# Shaping a nanobody against a HigA2-like protein

An aspartate stands out on one helix of this target, a negative charge about a turn away from a pair of oily methionines. The target is a HigA2-like helix-turn-helix domain-containing protein from a Thiotrichaceae bacterium, and the binder is a 114-residue nanobody (VHH). All structures and binding effects here are predicted by computation, and none comes from an experiment.

Target sequence: MTTHQTKSSGNVFADLGIEDSANFKIRAELMMAIDQWVHSSRLKQKDAAEILGIKQSRVSDLVNGKIDKFTVDFLINLLALTEQKVELKIKAA

Starting nanobody: QVQLVETGGGLVQPGGSLRLSCTASGFISSSSIITWYRQAPGKQRELVAVIRLGVDHTNYTDSVRGRFTISRDNTKNMVYLQMNSLKPEDTAVYYCNVLGNDSWGQGTQVTVSS

Residues are numbered sequentially along each chain, not by an antibody scheme. Every edit is in the binder, and each round is built on and compared with the best design so far.

## The binder's three CDR loops

Q: The starting design has no reliably modelled position on the target, so its contacts are unknown. Round 1 tries S30D + S31N, replacing two CDR1 serines with an acid and an amide. How does it rank?

A: It ranks worse. Its placement is also uncertain, so no contacts explain the loss.

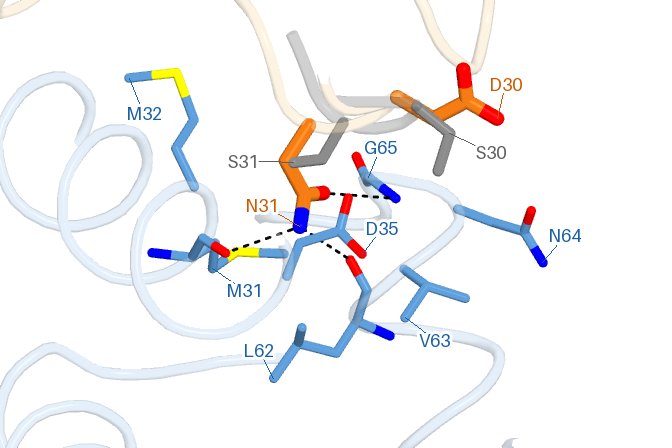
S30D + S31N near target Met31, Asp35 and Val63, with old side chains gray, new ones orange and target residues blue. Dashes in these pictures mark polar contacts in a single prediction; the description keeps to bonds found in a majority of the models.

Q: Round 2 removes two hydrophobic CDR1 side chains with F27G + I33G. What is the predicted effect?

A: The pair is predicted to impair binding, and no clear pose emerges. Glycine may loosen the loop and leave less surface to bury.

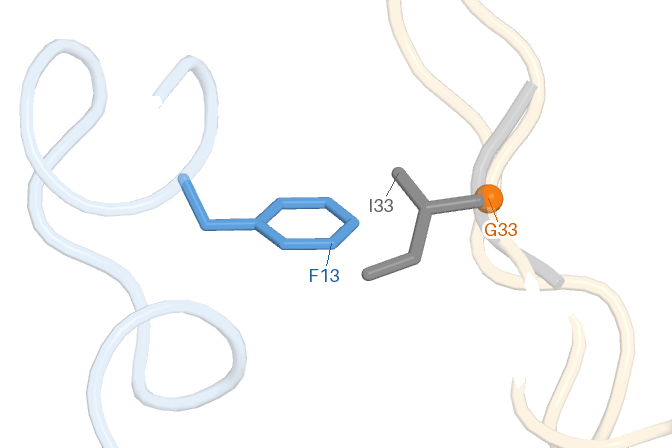
I33G beside target Phe13, with the old binder overlaid on the new pose.

Q: In round 3, F27I + D102K trades a CDR1 ring for a branched side chain and reverses a charge in CDR3. Ahead or behind?

A: It comes out behind in the prediction. Without a dependable pose, the cause stays open.

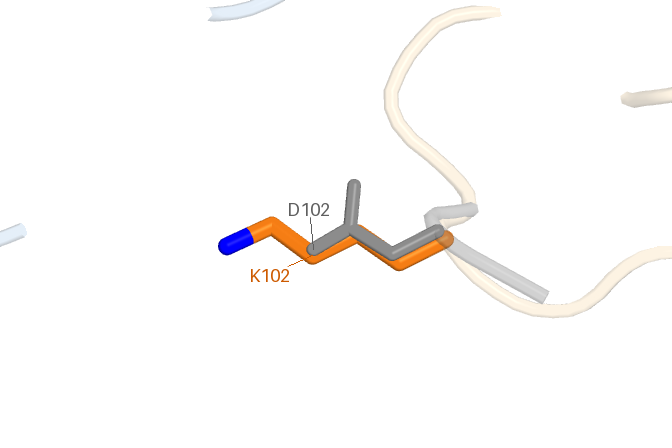
D102K with the old binder overlaid on the new pose, and no target residue close enough to draw.

Q: Round 4 applies I33T + R52N, making CDR1 more polar and removing a positive charge from CDR2. How does it fare?

A: This design ranks worse, and it too lacks a settled position on the target.

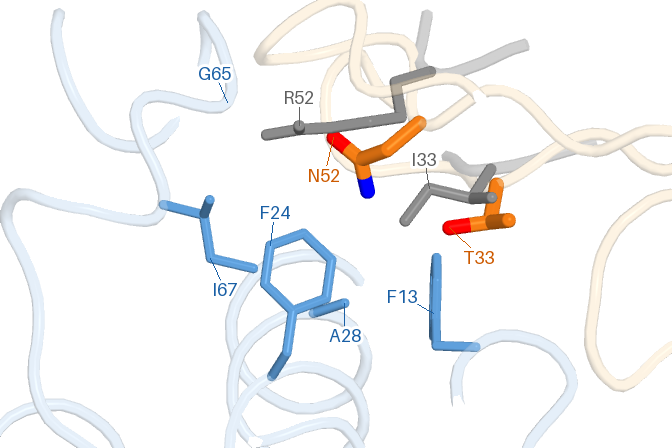
I33T + R52N with target Phe13, Phe24 and Gly65.

Q: Round 5, S30R + R52M, adds an arginine to CDR1 and takes one from CDR2. What happens?

A: The ranking is essentially unchanged, and the starting design stays. The pose is still unclear, and the edits could be neutral or could cancel out.

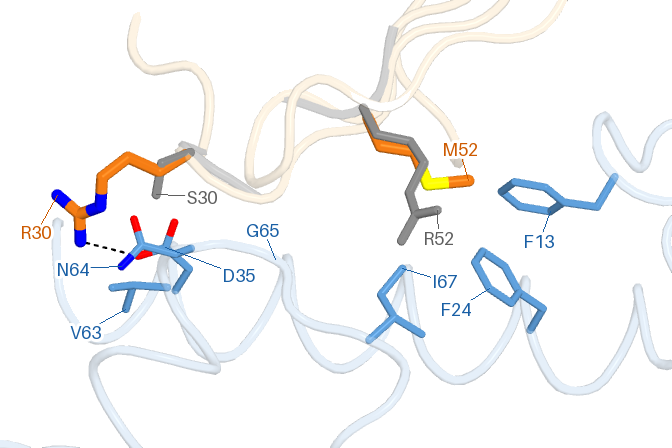
S30R + R52M with target Phe24, Asp35 and Val63.

Q: In round 6, F27P + G100Q constrains the CDR1 backbone and adds a polar side chain to CDR3. What does the prediction say?

A: These edits are predicted to impair binding. Both restrict backbone freedom, but there is no trustworthy pose to show whether that matters.

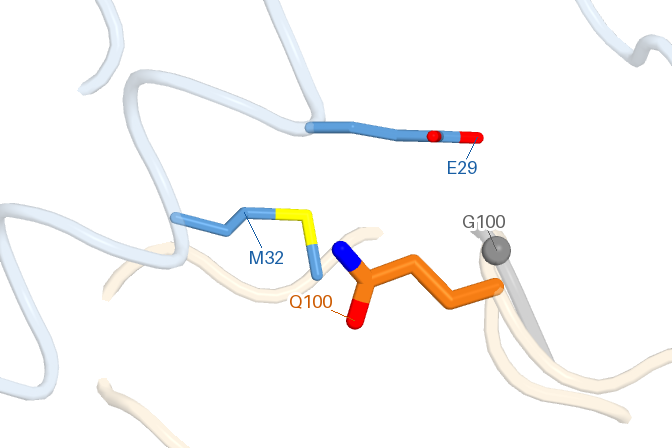
G100Q near target Glu29 and Met32.

Q: Round 7 places two small polar residues in CDR2 through R52N + G54T. Where does it land?

A: It lands behind the start in the prediction, again with no reliable contacts to interpret.

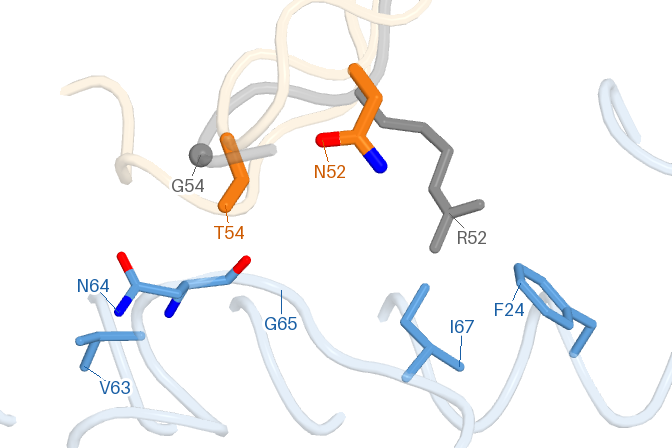
R52N + G54T with target Phe24, Asn64 and Gly65.

Q: Round 8 tries S32W + L53S, putting a large ring in CDR1 and swapping a CDR2 leucine for serine. How does it compare?

A: It ranks better and becomes the best design so far. The nanobody now has an interpretable pose, with its Trp32 resting on target Met32 and its Ser53 grazing target Asn64 and Gly65. An aromatic ring suits methionine, but losing the leucine could matter as much, and the edits are not tested separately.

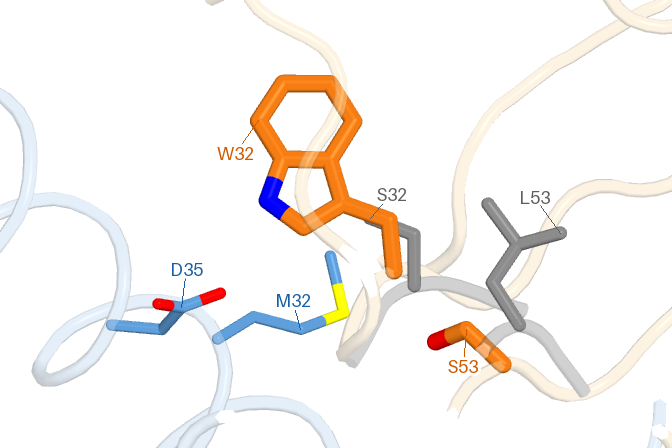
S32W + L53S with target Met32 and Asp35.

## Target Asp35 and the nonpolar patch

Q: Binder Ser31 lies against target Asp35 and Val63, hydrogen-bonding to the first and pairing backbones with the second. Binder Trp32 covers target Met32. What does S31N + W32G do in round 9?

A: It is predicted to improve binding, and both edits carry forward. Asn31 hydrogen-bonds to the backbone of target Met31 and Leu62, contacts target Met32, Asp35 and Val63, and bonds to Asp35 through its own backbone. Gly32 only brushes Met32, while binder Ser29 trades its hydrogen bond to Asp35 for packing and binder Ser30 gains bonds to it. The longer amide may reach backbone groups that serine cannot, or glycine may let the loop settle. Tryptophan is evidently dispensable here.

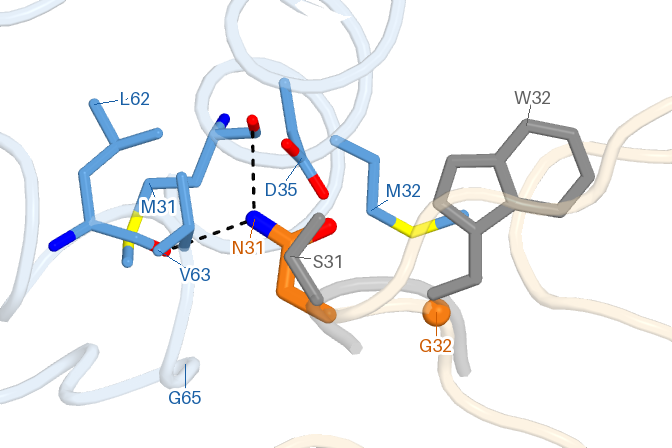
S31N + W32G among target Met31, Met32, Asp35 and Leu62.

Q: Binder Arg52 lightly touches target Phe24, Gly65 and Ile67, and binder Asn59 leans on target Leu16. How does round 10, R52Y + N59M, rank?

A: It ranks far worse and is dropped. The pose becomes uncertain again, so the cause cannot be traced, but greasier side chains beside a nonpolar patch do not guarantee a fit.

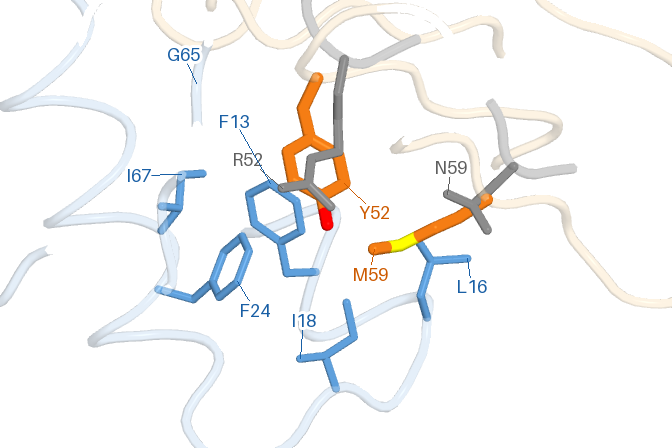
R52Y + N59M with target Phe13, Leu16, Phe24 and Ile67.

Q: Binder Ser30 hydrogen-bonds to target Asp35 through both side chain and backbone, and also to the backbone of target Val63. Round 11 makes S30D alone. What follows?

A: The design comes out far ahead in the prediction, and S30D is kept. Asp30 retains the backbone bond to Asp35 and sits against Asp35 and Val63, while binder Val55 gains a backbone-to-backbone bond with target Asn64. Binder Asn31 loses its backbone bond to Asp35, and binder Thr35 and Leu47 ease away from target Val12 and Asp15, respectively.

Two nearby acids should repel, so better seating of the loops may outweigh that cost. The binder now carries the very pair that ranked worse in round 1, which suggests that its value depends on positions 32 and 53, singly or together.

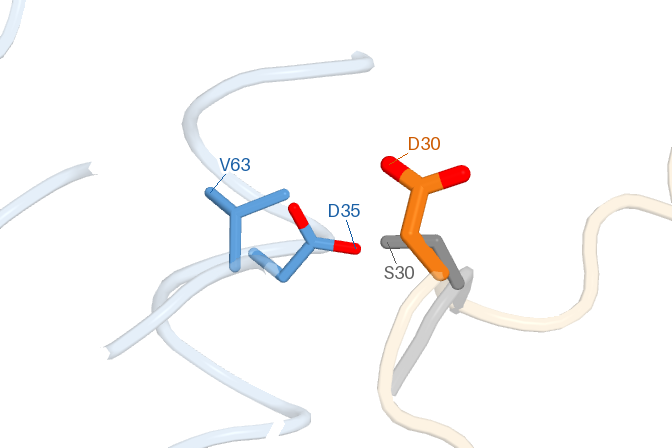
S30D beside target Asp35 and Val63.

## Around target Val12, Phe13 and Asn64

Q: Binder Thr35 just reaches target Val12, and binder Asp102 has no lasting target contact. What comes of T35F + D102P in round 12?

A: The pair is predicted to impair binding greatly. Phe35 does press against Val12, and Pro102 stays clear of the target. CDR1 contacts rearrange, with binder Asp30 losing its backbone bond to target Asp35. Either the bulky ring or the proline could be shifting the binder.

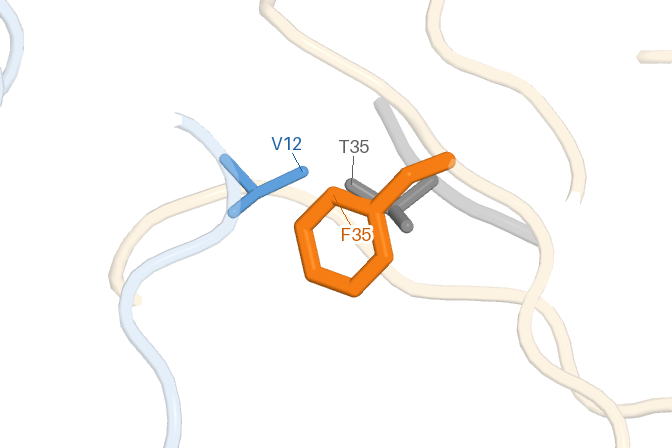
T35F next to target Val12.

Q: Binder Gly54 makes only glancing contact with target Asn64. How does G54R fare in round 13?

A: It ranks far worse. Arg54 lies against Asn64 and binder Asn31 regains a backbone bond to target Asp35, but binder Val55 loses its backbone pairing with Asn64, and binder Asp30 no longer nestles against Asp35. Glycine's small size or flexibility probably lets CDR2 approach the target backbone.

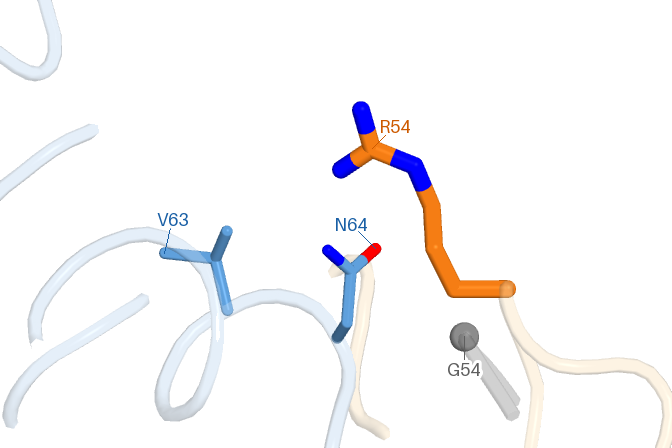
G54R beside target Val63 and Asn64.

Q: Binder Ile33 rests on target Phe13, while binder Arg52 now lies along target Phe24 and hydrogen-bonds to the backbone of target Gly65. Round 14 applies I33T + R52N in this setting. What is the outcome?

A: It falls far behind in the prediction. Thr33 still meets Phe13, joined by binder Leu99, but Asn52 only skims target Phe13 and Ile67. The bond from binder Val55 to target Asn64 also goes. Asparagine probably lacks the reach to serve both a ring and a backbone group, though threonine may share the blame.

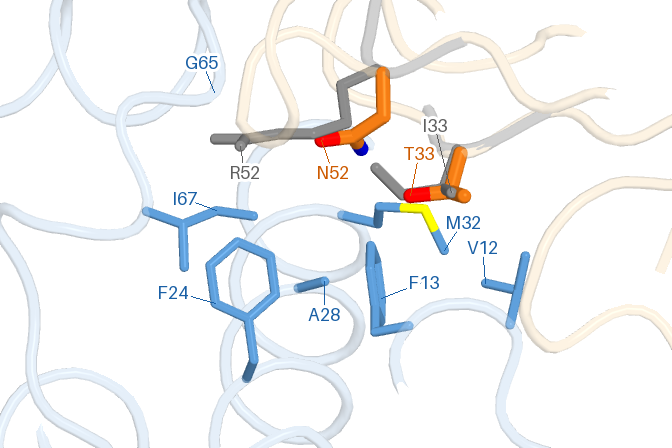
I33T + R52N with target Phe13, Phe24, Gly65 and Ile67.

Q: Round 15 makes D102P by itself, at a CDR3 position with no persistent target contact. Does the ranking move?

A: Yes, the design ranks far worse. Pro102 has no steady contact either, yet binder Asp30 and Arg52 lose their packing against target Asp35 and Phe24, while binder Leu47 and Leu99 pick up target Asp15 and Phe13. Proline may reshape CDR3 and disturb the interface indirectly. Since this edit suffices for a large drop, round 12 cannot be pinned on T35F.

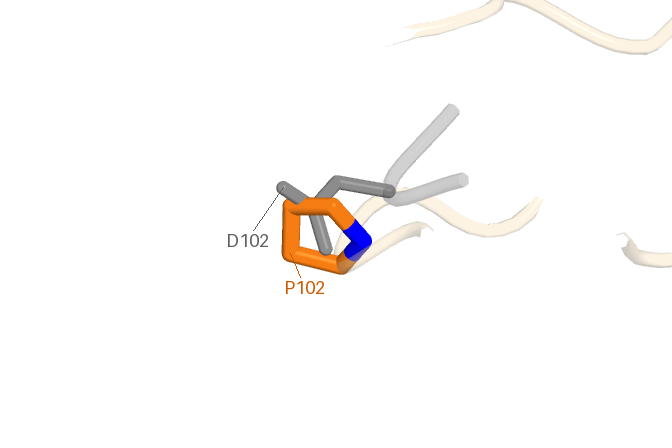
D102P, with no target residue near enough to be shown.

## Binder position 31 and the target backbone

Q: Binder Asn31 bonds to the backbone of target Met31 and Leu62 and sits against target Met32 and Asp35. Round 16, N31S + D102P, shortens it and also replaces the outlying Asp102. What results?

A: The edits are predicted to impair binding severely, and no dependable pose remains. With proline already costly alone, serine's share is unknown.

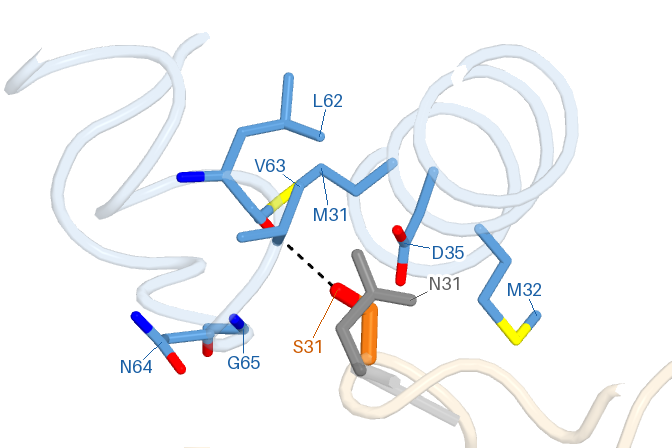
N31S among target Met31, Met32, Asp35 and Leu62.

Q: Binder Val55 pairs backbones with target Asn64 and leans on target Lys66. Round 17 changes it along with the backbone-bridging Asn31, as N31S + V55I. Ahead or behind?

A: Far behind, in the prediction. Ser31 contacts Asn64 instead of bridging target Met31 and Leu62, and Ile55 only grazes target Asn64, Gly65 and Lys66. Both sites lose their hydrogen bonds to the target backbone, which probably explains how such modest edits cost so much together.

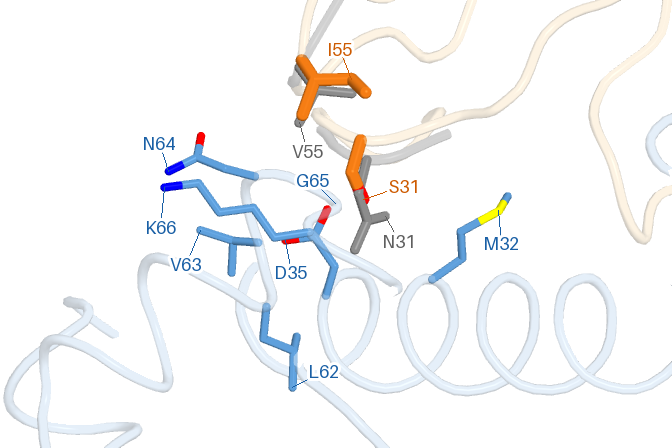
N31S + V55I with target Leu62, Asn64 and Lys66.

Q: Round 18, N31S + R52N, shortens the binder side chain that links target Met31 and Leu62 and the one that spans target Phe24 and Gly65. How does it rank?

A: It ranks far worse and can no longer be placed with confidence. Losing reach in both loops at once is a plausible cause, though no contacts confirm it.

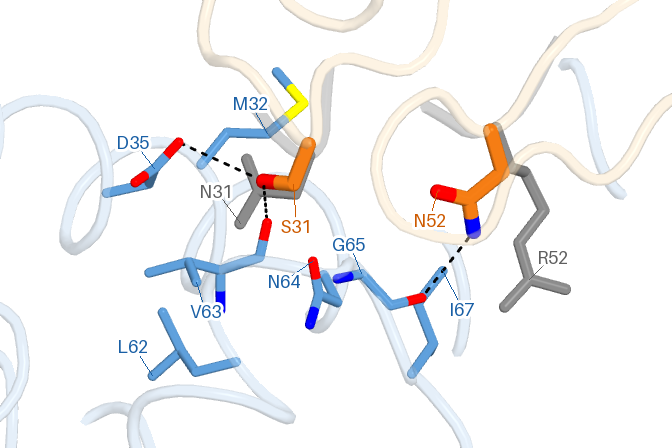
N31S + R52N with target Asp35, Leu62, Gly65 and Ile67.

Q: Binder Asp30 sits against target Asp35 and Val63, beside the Asn31 bridge. What happens when round 19 restores both serines with D30S + N31S?

A: The design comes out far behind in the prediction. Ser30 recovers its earlier hydrogen bonds, but Ser31 makes only faint contacts, and binder Arg52 and Val55 lose their bonds to target Gly65 and Asn64. This agrees with round 11 and suggests that CDR1 helps position CDR2.

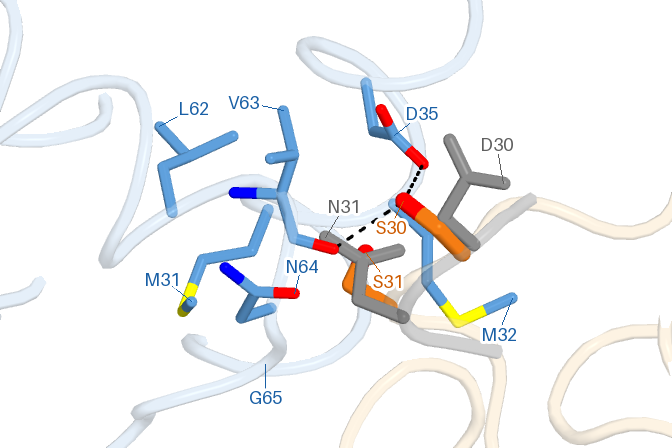
D30S + N31S among target Met31, Asp35, Leu62 and Val63.

## The whole interface

The best design overall comes from round 11 and differs from the start by S30D + S31N + S32G + L53S. It ranks far better than the start, although its predicted interface is only moderately confident.

Final nanobody: QVQLVETGGGLVQPGGSLRLSCTASGFISDNGIITWYRQAPGKQRELVAVIRSGVDHTNYTDSVRGRFTISRDNTKNMVYLQMNSLKPEDTAVYYCNVLGNDSWGQGTQVTVSS

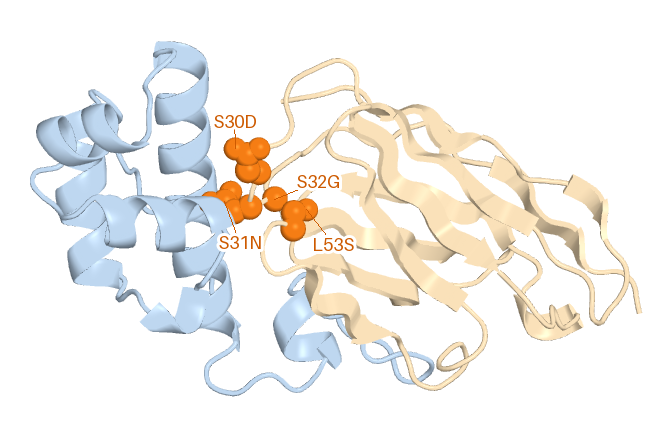
The final complex, with the target pale blue, the binder pale orange and side chains that differ from the start as orange spheres.

The predictions favor a binder that hydrogen-bonds to the target's backbone while covering the nonpolar surface beside it. In CDR1, that means aspartate at 30, despite the neighboring charge of target Asp35, and asparagine at 31 to bridge target Met31 and Leu62. Small residues at 32 and 53 accompany this arrangement. Of these edits, only S30D has its benefit shown in isolation.

In CDR2, the favored design has a long arginine at 52 for target Phe24 and Gly65, glycine at 54, and valine at 55 with its backbone paired to target Asn64. Hydrophobic binder residues complete the modelled interface: Phe27 on target Gln36 and His39, Ile33 on target Phe13, Leu47 and Val50 on target Val12 and Leu16, and Leu99 on target Lys25, Glu29 and Met32.

The predictions disfavor arginine at 54 and proline at 102, each on its own, as well as the combinations that shorten Asn31 or replace Arg52 once the binder is seated. They favor preserving the hydrogen bonds to the target backbone over adding bulk for one more local contact.